# Mutating a minibinder against a KaiC-like domain-containing protein

Target, a KaiC-like domain-containing protein: MFKRIDRELKKLPKNFVVGIATSSKSYKKTNIDVLNFLVNKQYAQGSYITANMPYTHLIDMFEKNCINTEKLHFIDCITKTTGAKLPKAKNCVFVSSPSHLTELSTALHDYITSSKGDDKFIHIDSLSTLRIHNKRRDVLRLVHYLSSKMKAFGLMGMVVSLNKETDKELIAELGHICDKIIYI

Starting binder: MSEADKPTEEVLFVLVDEMHALEMKAIRLKAEGDPEAAETTRKKRAVGDEIYRRIRARQAANQ

Predicted starting complex, target first:
């Protein structure tokens, strides 16, 4: 890996909005490295939106990689679509599907407004998966809405992960919203 | 899925946009010391309550 994600994140301004364009091969490691920096090194708390991996798998993966999950809130867009029994989780909100962006928006609003703190972040994993289930326009609307709300409430930052091999047009359009697009 | 359920997402987006606009306005008015901040906040809460009511109704109908 030629780039260190933590060195790139340190360069960002206050209330950063960053896109991370990564390959399918690097995807999991990149997300772990982002959370290690934000949670373990910056002592931030945050909400992790998952449209790829169910909450229970994420918790197991993060704990195995020494991420302090006590700092994390989750919004799970997948588990209800599988028909599986919802796990009992105080730190996870389950929305109906990845195509219900308004449910996702309201869950994020609740998280953003539930407590004050400059050290809160939002991580969307992944915008590419949400794009599969929604029009590009609506996905961009979500990011813009969250960016505006984040700055108004003083959040630390917003990270949106992307597939650099398949989402080139989405990445280009996000360049107008994000402070930076980091390519891994 | 009924016909009423399908147009709900577009209606919800409109309400979310309205709630967001009221929220940004209320924040600005409060910073300026404008007395309209309280009414704007009440309007935002009313829109928020309607969004949650519609979301819960849709979830119940889909069960």
């Amino acid at each position: 890996m030629f780039k260190r994600i933590d060195r790139e994140l340190k360069k960002l301004p206050k209330n950063f909005v960053v896109g991370i364009a990564t390959s399918s091969k690097s995807y999991k490691k990149t997300n772990i490295d982002v959370l290690n920096f934000l949670v373990n090194k910056q002592y931030a708390q945050g909400s992790y939106i998952t449209a790829n991996m169910p909450y229970t798998h994420l918790i197991d993966m993060f704990e195995k990689n020494c991420i302090n999950t006590e700092k994390l809130h989750f919004i799970d867009c997948i588990t209800k679509t599988t028909g599986a029994k919802l796990p009992k989780a105080k730190n996870c909100v389950f929305v109906s599907s990845p195509s219900h962006l308004t449910e996702l928006s309201t869950a994020l609003h609740d998280y953003i407004t539930s407590s004050k703190g400059d050290d809160k972040f939002i991580h969307i994993d992944s915008l590419s998966t949400l794009r599969i289930h929604n029009k590009r326009r609506d996905v961009l609307r979500l990011v813009h809405y969250l960016s505006s709300k984040m700055k108004a409430f003083g959040l630390m930052g917003m990270v949106v992960s992307l597939n650099k091999e398949t989402d080139k047009e989405l990445i280009a359009e996000l360049g107008h919203i994000c402070d930076k697009i980091i390519y891994i | 899925m009924s016909e009423a359920d399908k147009p709900t997402e577009e209606v919800l987006f409109v309400l979310v946009d309205e709630m967001h606009a009221l929220e940004m306005k209320a924040i600005r008015l409060k910073a300026e010391g404008d007395p309209e901040a309280a009414e704007t906040t009440r309007k935002k809460r009313a829109v928020g309550d309607e969004i949650y009511r519609r979301i819960r109704a849709r979830q119940a109908a889909n069960q």

All structures and effects on binding described here were computed by a structure prediction model, and none was measured at the bench.

1. The first mutant changed binder leucine 12 to valine, histidine 20 to tyrosine and tyrosine 52 to asparagine. Leu12 had touched target Thr102, His20 target Tyr145, and Tyr52 had hydrogen-bonded to target Asp110 and the Thr106 backbone. Predicted affinity was lower than for the starting binder, which remained the working design. The mutant could not be placed reliably, and no single mutation could be blamed.

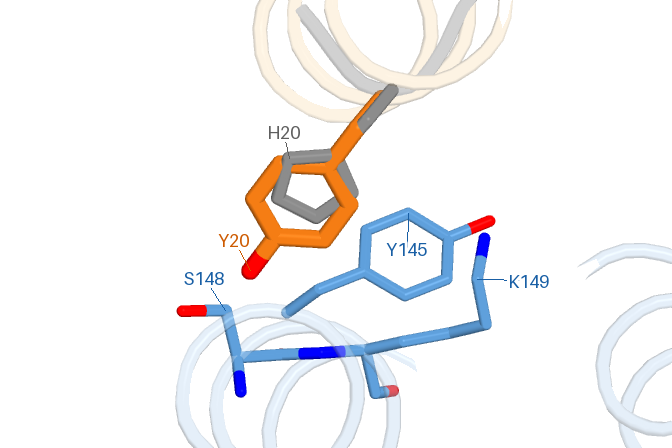
Histidine 20 to tyrosine, overlaid on the earlier pose, with the old side chain gray, the new one orange and target Tyr145, Ser148 and Lys149 blue. These views use one predicted model apiece and draw its polar contacts as dashes; the text follows the consensus of the predictions, so the two can differ.

2. Glutamate 9 to tyrosine, in the binder's first helix, replaced a residue that hydrogen-bonded to the backbone of target Leu101 and Thr102 and to the Thr102 side chain. This was predicted to impair binding. No convincing complex emerged, perhaps because a bulky phenol cannot reproduce a carboxylate's hydrogen bonds.

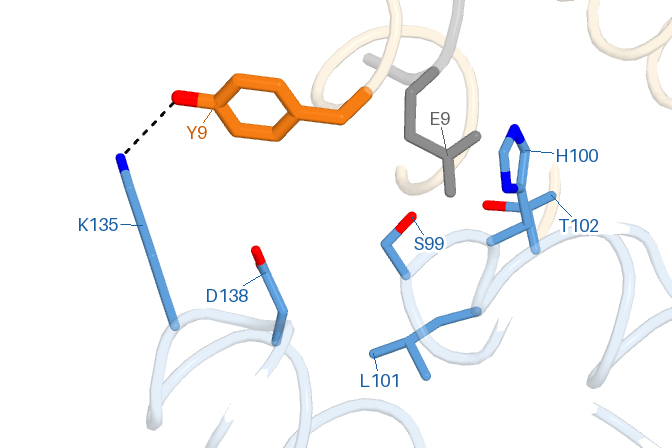
Glutamate 9 to tyrosine near target His100, Leu101 and Thr102.

3. Phenylalanine 13 to glutamine removed a first-helix ring that lay against target Leu101, Thr102, Asp138 and Arg141. The mutant had lower predicted affinity. Its placement was uncertain, suggesting that this version of the binder relied on the ring's packing.

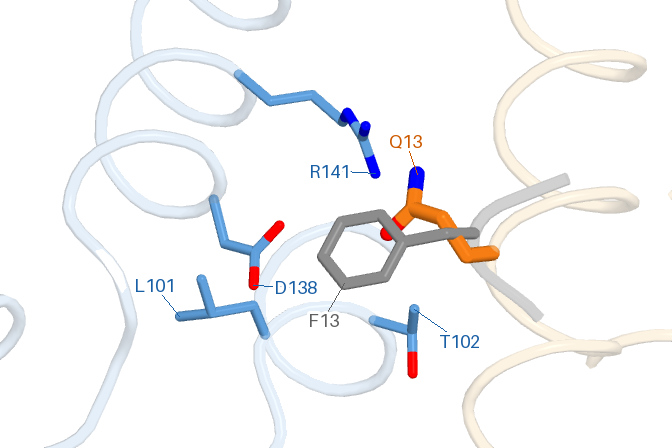
Phenylalanine 13 to glutamine beside target Leu101, Thr102, Asp138 and Arg141.

4. Glutamate 9 to glutamine put a neutral amide in place of the carboxylate bonded to target Leu101 and Thr102. Predicted affinity was lower, with no dependable binding mode. Since the two side chains are nearly the same size, the charge probably mattered.

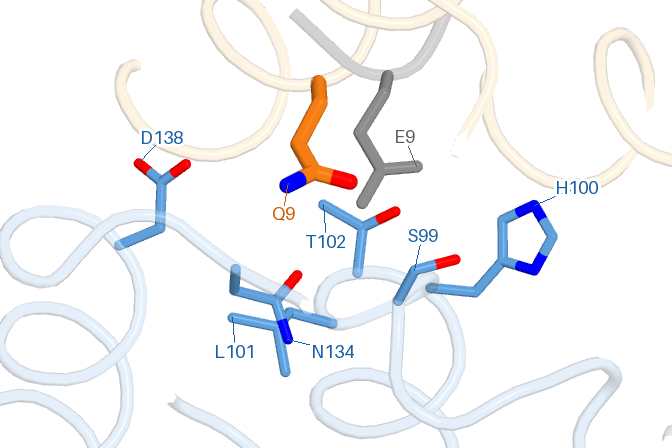
Glutamate 9 to glutamine near target His100, Leu101 and Thr102.

5. This mutant combined phenylalanine 13 to methionine, histidine 20 to asparagine and arginine 58 to glutamate. Phe13 had covered the patch around target Leu101, His20 had met target Tyr145, and Arg58, in the second helix, had touched target His100 and formed a salt bridge with Glu103. Together they were predicted to impair binding, and the complex was poorly defined. Repulsion between binder Glu58 and target Glu103 was plausible but not tested separately.

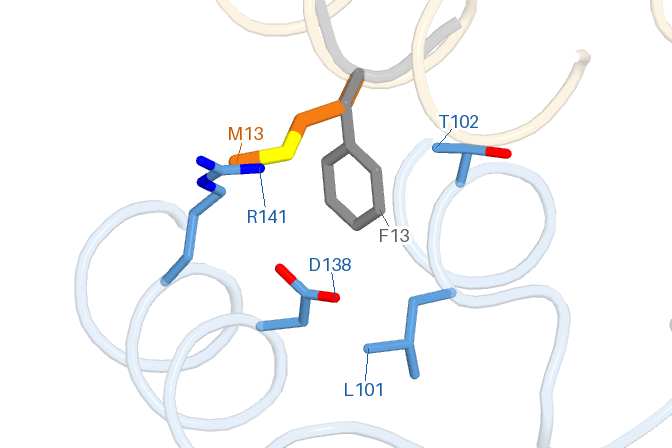
Phenylalanine 13 to methionine, overlaid on the earlier pose near target Leu101, Thr102 and Arg141.

6. Leucine 12 to valine, phenylalanine 13 to histidine and aspartate 17 to glutamate came together in the first helix. Leu12 and Phe13 had shared target Thr102, while Asp17 only grazed target Arg141. The combination gave lower predicted affinity and no trustworthy placement. Reduced hydrophobic cover around target Thr102 may have contributed.

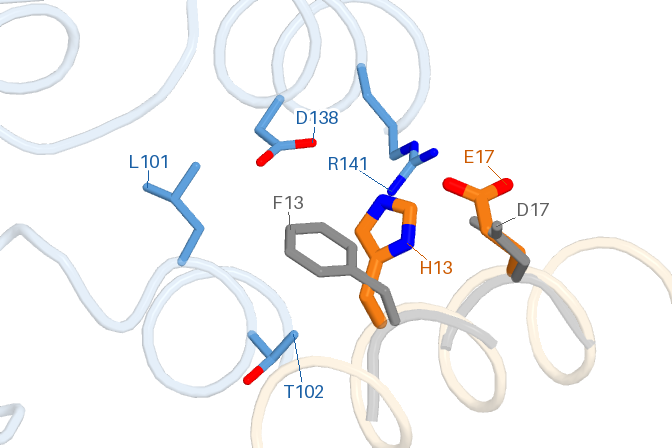
Phenylalanine 13 to histidine and aspartate 17 to glutamate, overlaid on the earlier pose near target Thr102 and Arg141.

7. Aspartate 17 to asparagine neutralized the side chain that brushed target Arg141. The mutation was predicted to impair binding and left the binder's position unresolved. So marginal a contact did not explain the result.

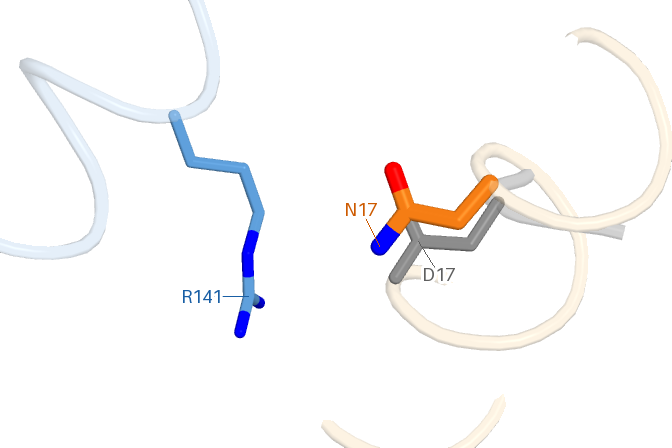
Aspartate 17 to asparagine, overlaid on the earlier pose beside target Arg141.

8. Methionine 19 to histidine altered a first-helix residue resting against target His109. Predicted affinity was much higher, and this mutant became the working design. His19 kept that contact, while binder Tyr52 lost its hydrogen bond to the target Thr106 backbone and binder Ile55 stopped touching Thr106. A compact ring may have suited the target's histidine better than a flexible methionine, but the contacts did not account for so large a gain.

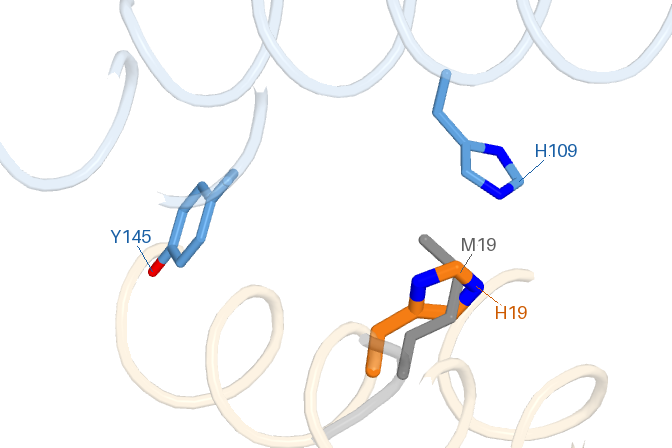
Methionine 19 to histidine with target His109 and Tyr145.

9. Phenylalanine 13 to glutamine was next made in the His19 binder, where the ring still contacted target Leu101, Thr102, Asp138 and Arg141. It was predicted to impair binding severely. No reliable complex formed, so His19 alone apparently could not make up for the missing ring.

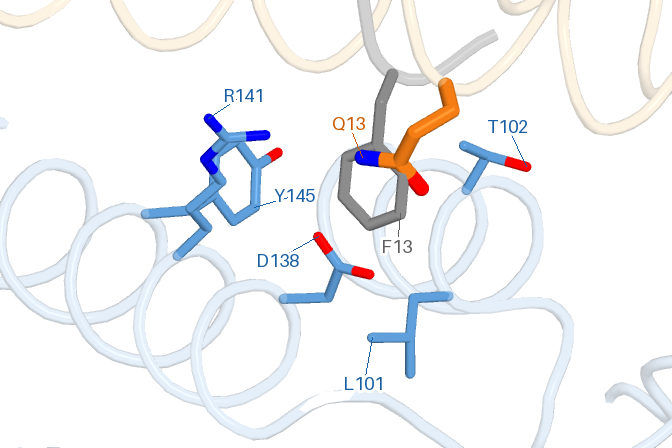
Phenylalanine 13 to glutamine near target Leu101, Thr102, Arg141 and Tyr145.

10. Proline 7 to lysine and arginine 45 to glutamate then accompanied phenylalanine 13 to glutamine. Phe13 had occupied the same patch, whereas neither Pro7, in the first helix, nor Arg45, in the second, had consistently reached the target. The trio was predicted to improve binding and was carried forward. Gln13 lay against target Thr102 and Arg141, while Lys7 and Glu45 made no lasting contact. Binder Met1 and Asp5 picked up target His100, and binder His20 hydrogen-bonded to target Ser148, although binder Asp17 lost bonds it had by then formed with target Arg141 and Tyr145. Removing proline may have let the binder's N terminus settle against the target, but the altered charges could also have helped.

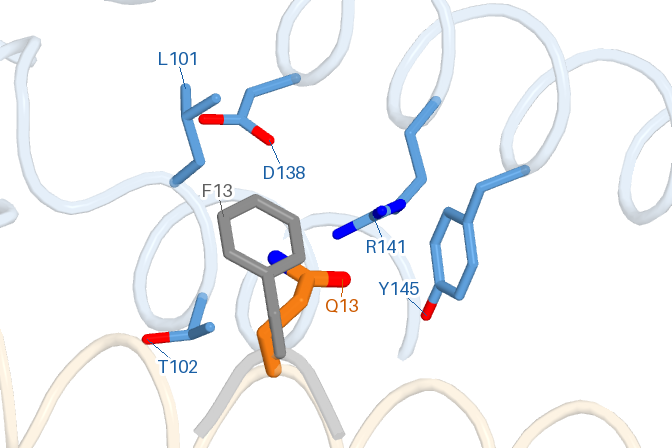
Phenylalanine 13 to glutamine with target Thr102, Asp138, Arg141 and Tyr145.

11. Glutamate 9 to aspartate shortened the side chain that touched target His100 and hydrogen-bonded to Leu101 and Thr102. Predicted affinity was far lower than the working design's, and the binder found no clear seat. Taken with the tyrosine and glutamine mutants, this suggested that the site needed both a carboxylate and glutamate's reach.

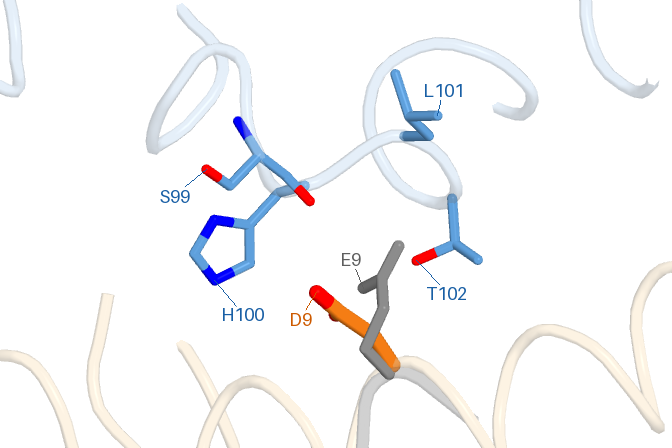
Glutamate 9 to aspartate, overlaid on the earlier pose near target His100, Leu101 and Thr102.

12. Isoleucine 27 to tyrosine enlarged a first-helix residue nestled against target Phe153. The model predicted strongly impaired binding, without a credible complex. The longer, more polar ring may not have fitted this hydrophobic contact.

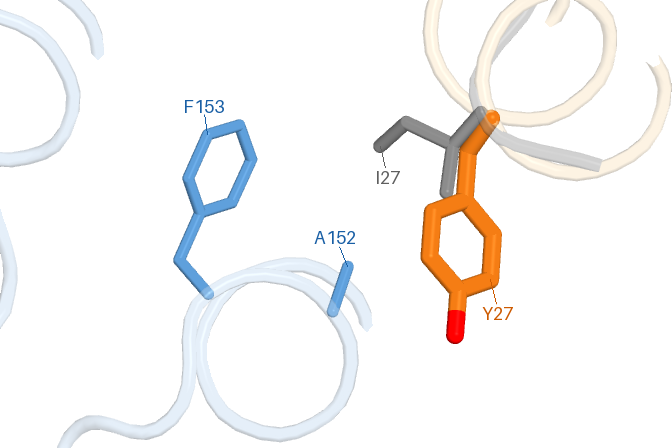
Isoleucine 27 to tyrosine, overlaid on the earlier pose beside target Ala152 and Phe153.

13. Methionine 1 to glutamine, histidine 19 to serine and arginine 58 to tyrosine were made together. Met1, in the N-terminal loop, had touched target Ser99 and His100, His19 target His109, and Arg58 target His100 and Glu103. This mutant's predicted affinity was much lower and its orientation uncertain. Losing the histidine contact or the salt bridge could have been responsible, as could the change at the terminus.

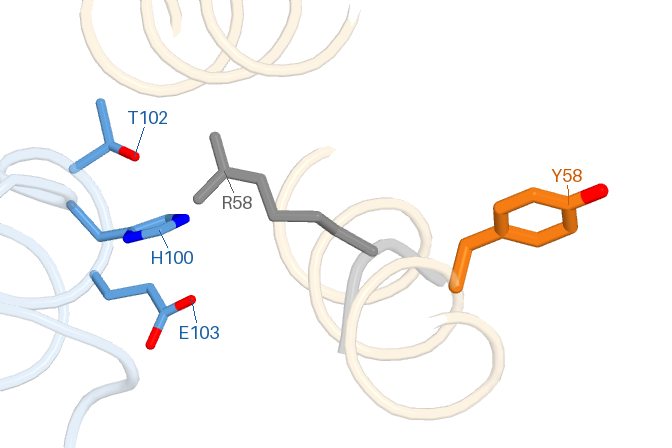
Arginine 58 to tyrosine, overlaid on the earlier pose near target His100, Thr102 and Glu103.

14. Aspartate 17 to tyrosine replaced a residue that now only skimmed target Arg141. Predicted affinity was higher, and Tyr17 joined the working design. It lay against target Arg141 and Tyr145 and hydrogen-bonded to the Arg141 backbone. Binder Glu23 gained packing against target His109, while binder Asp5, Gln13 and His20 let go of target His100, Arg141 and Ser148, respectively. Tyrosine probably covered surface that neither aspartate nor asparagine could.

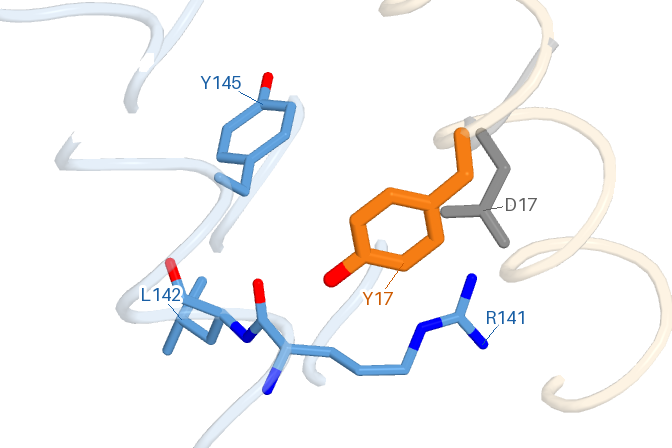
Aspartate 17 to tyrosine with target Arg141, Leu142 and Tyr145.

15. Glutamate 23 to threonine changed a first-helix residue that formed a salt bridge with target Lys149, hydrogen-bonded to His109 and leaned on both His109 and Phe153. It was predicted to impair binding greatly. No pose could be trusted, but a short, neutral threonine was unlikely to span those partners.

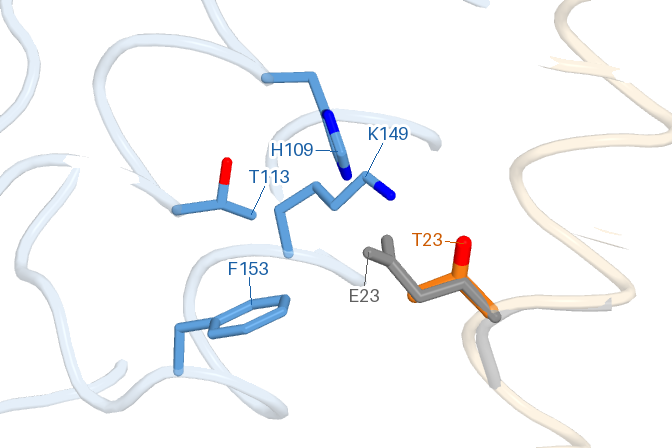
Glutamate 23 to threonine, overlaid on the earlier pose near target His109, Lys149 and Phe153.

16. Arginine 58 to alanine trimmed the side chain that lay along target His100 and paired with Glu103. Much lower affinity was predicted. Ala58 made no persistent contact, and farther away binder His20 lost a hydrogen bond to target Lys149 and binder Glu23 its packing against target His109. The arginine thus appeared to help seat the whole binder.

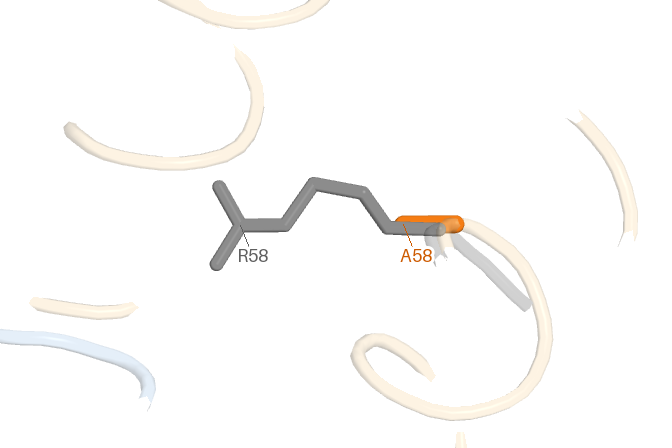
Arginine 58 to alanine, with the old binder overlaid on the new pose and no target residue near enough to draw.

The best design was mutant 14, whose predicted affinity was far higher than the starting binder's. It carried proline 7 to lysine, phenylalanine 13 to glutamine, aspartate 17 to tyrosine, methionine 19 to histidine and arginine 45 to glutamate.

Final binder: MSEADKKTEEVLQVLVYEHHALEMKAIRLKAEGDPEAAETTRKKEAVGDEIYRRIRARQAANQ

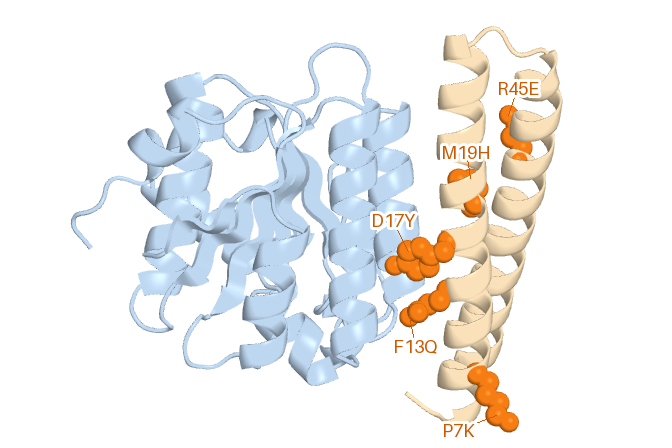
The final complex, with the target pale blue, the binder pale orange and side chains that differ from the start as orange spheres.

The predictions favored a binder anchored by long, charged side chains: Glu9 at the backbone of target Leu101 and Thr102, Glu23 between target His109 and Lys149, and Arg58 beside target Glu103. They also favored rings in the middle of the first helix, His19 against target His109 and Tyr17 against target Arg141 and Tyr145, with an aliphatic Ile27 against target Phe153. Binder Leu12, His20 and Tyr52 also lined the interface but were never mutated alone.

The changes to avoid, on these predictions, were shortening or neutralizing the charged anchors and putting tyrosine at binder position 27. At binder position 13, glutamine was disfavored on its own and accepted only alongside Lys7 and Glu45, so the best side chain there depended on residues outside the interface.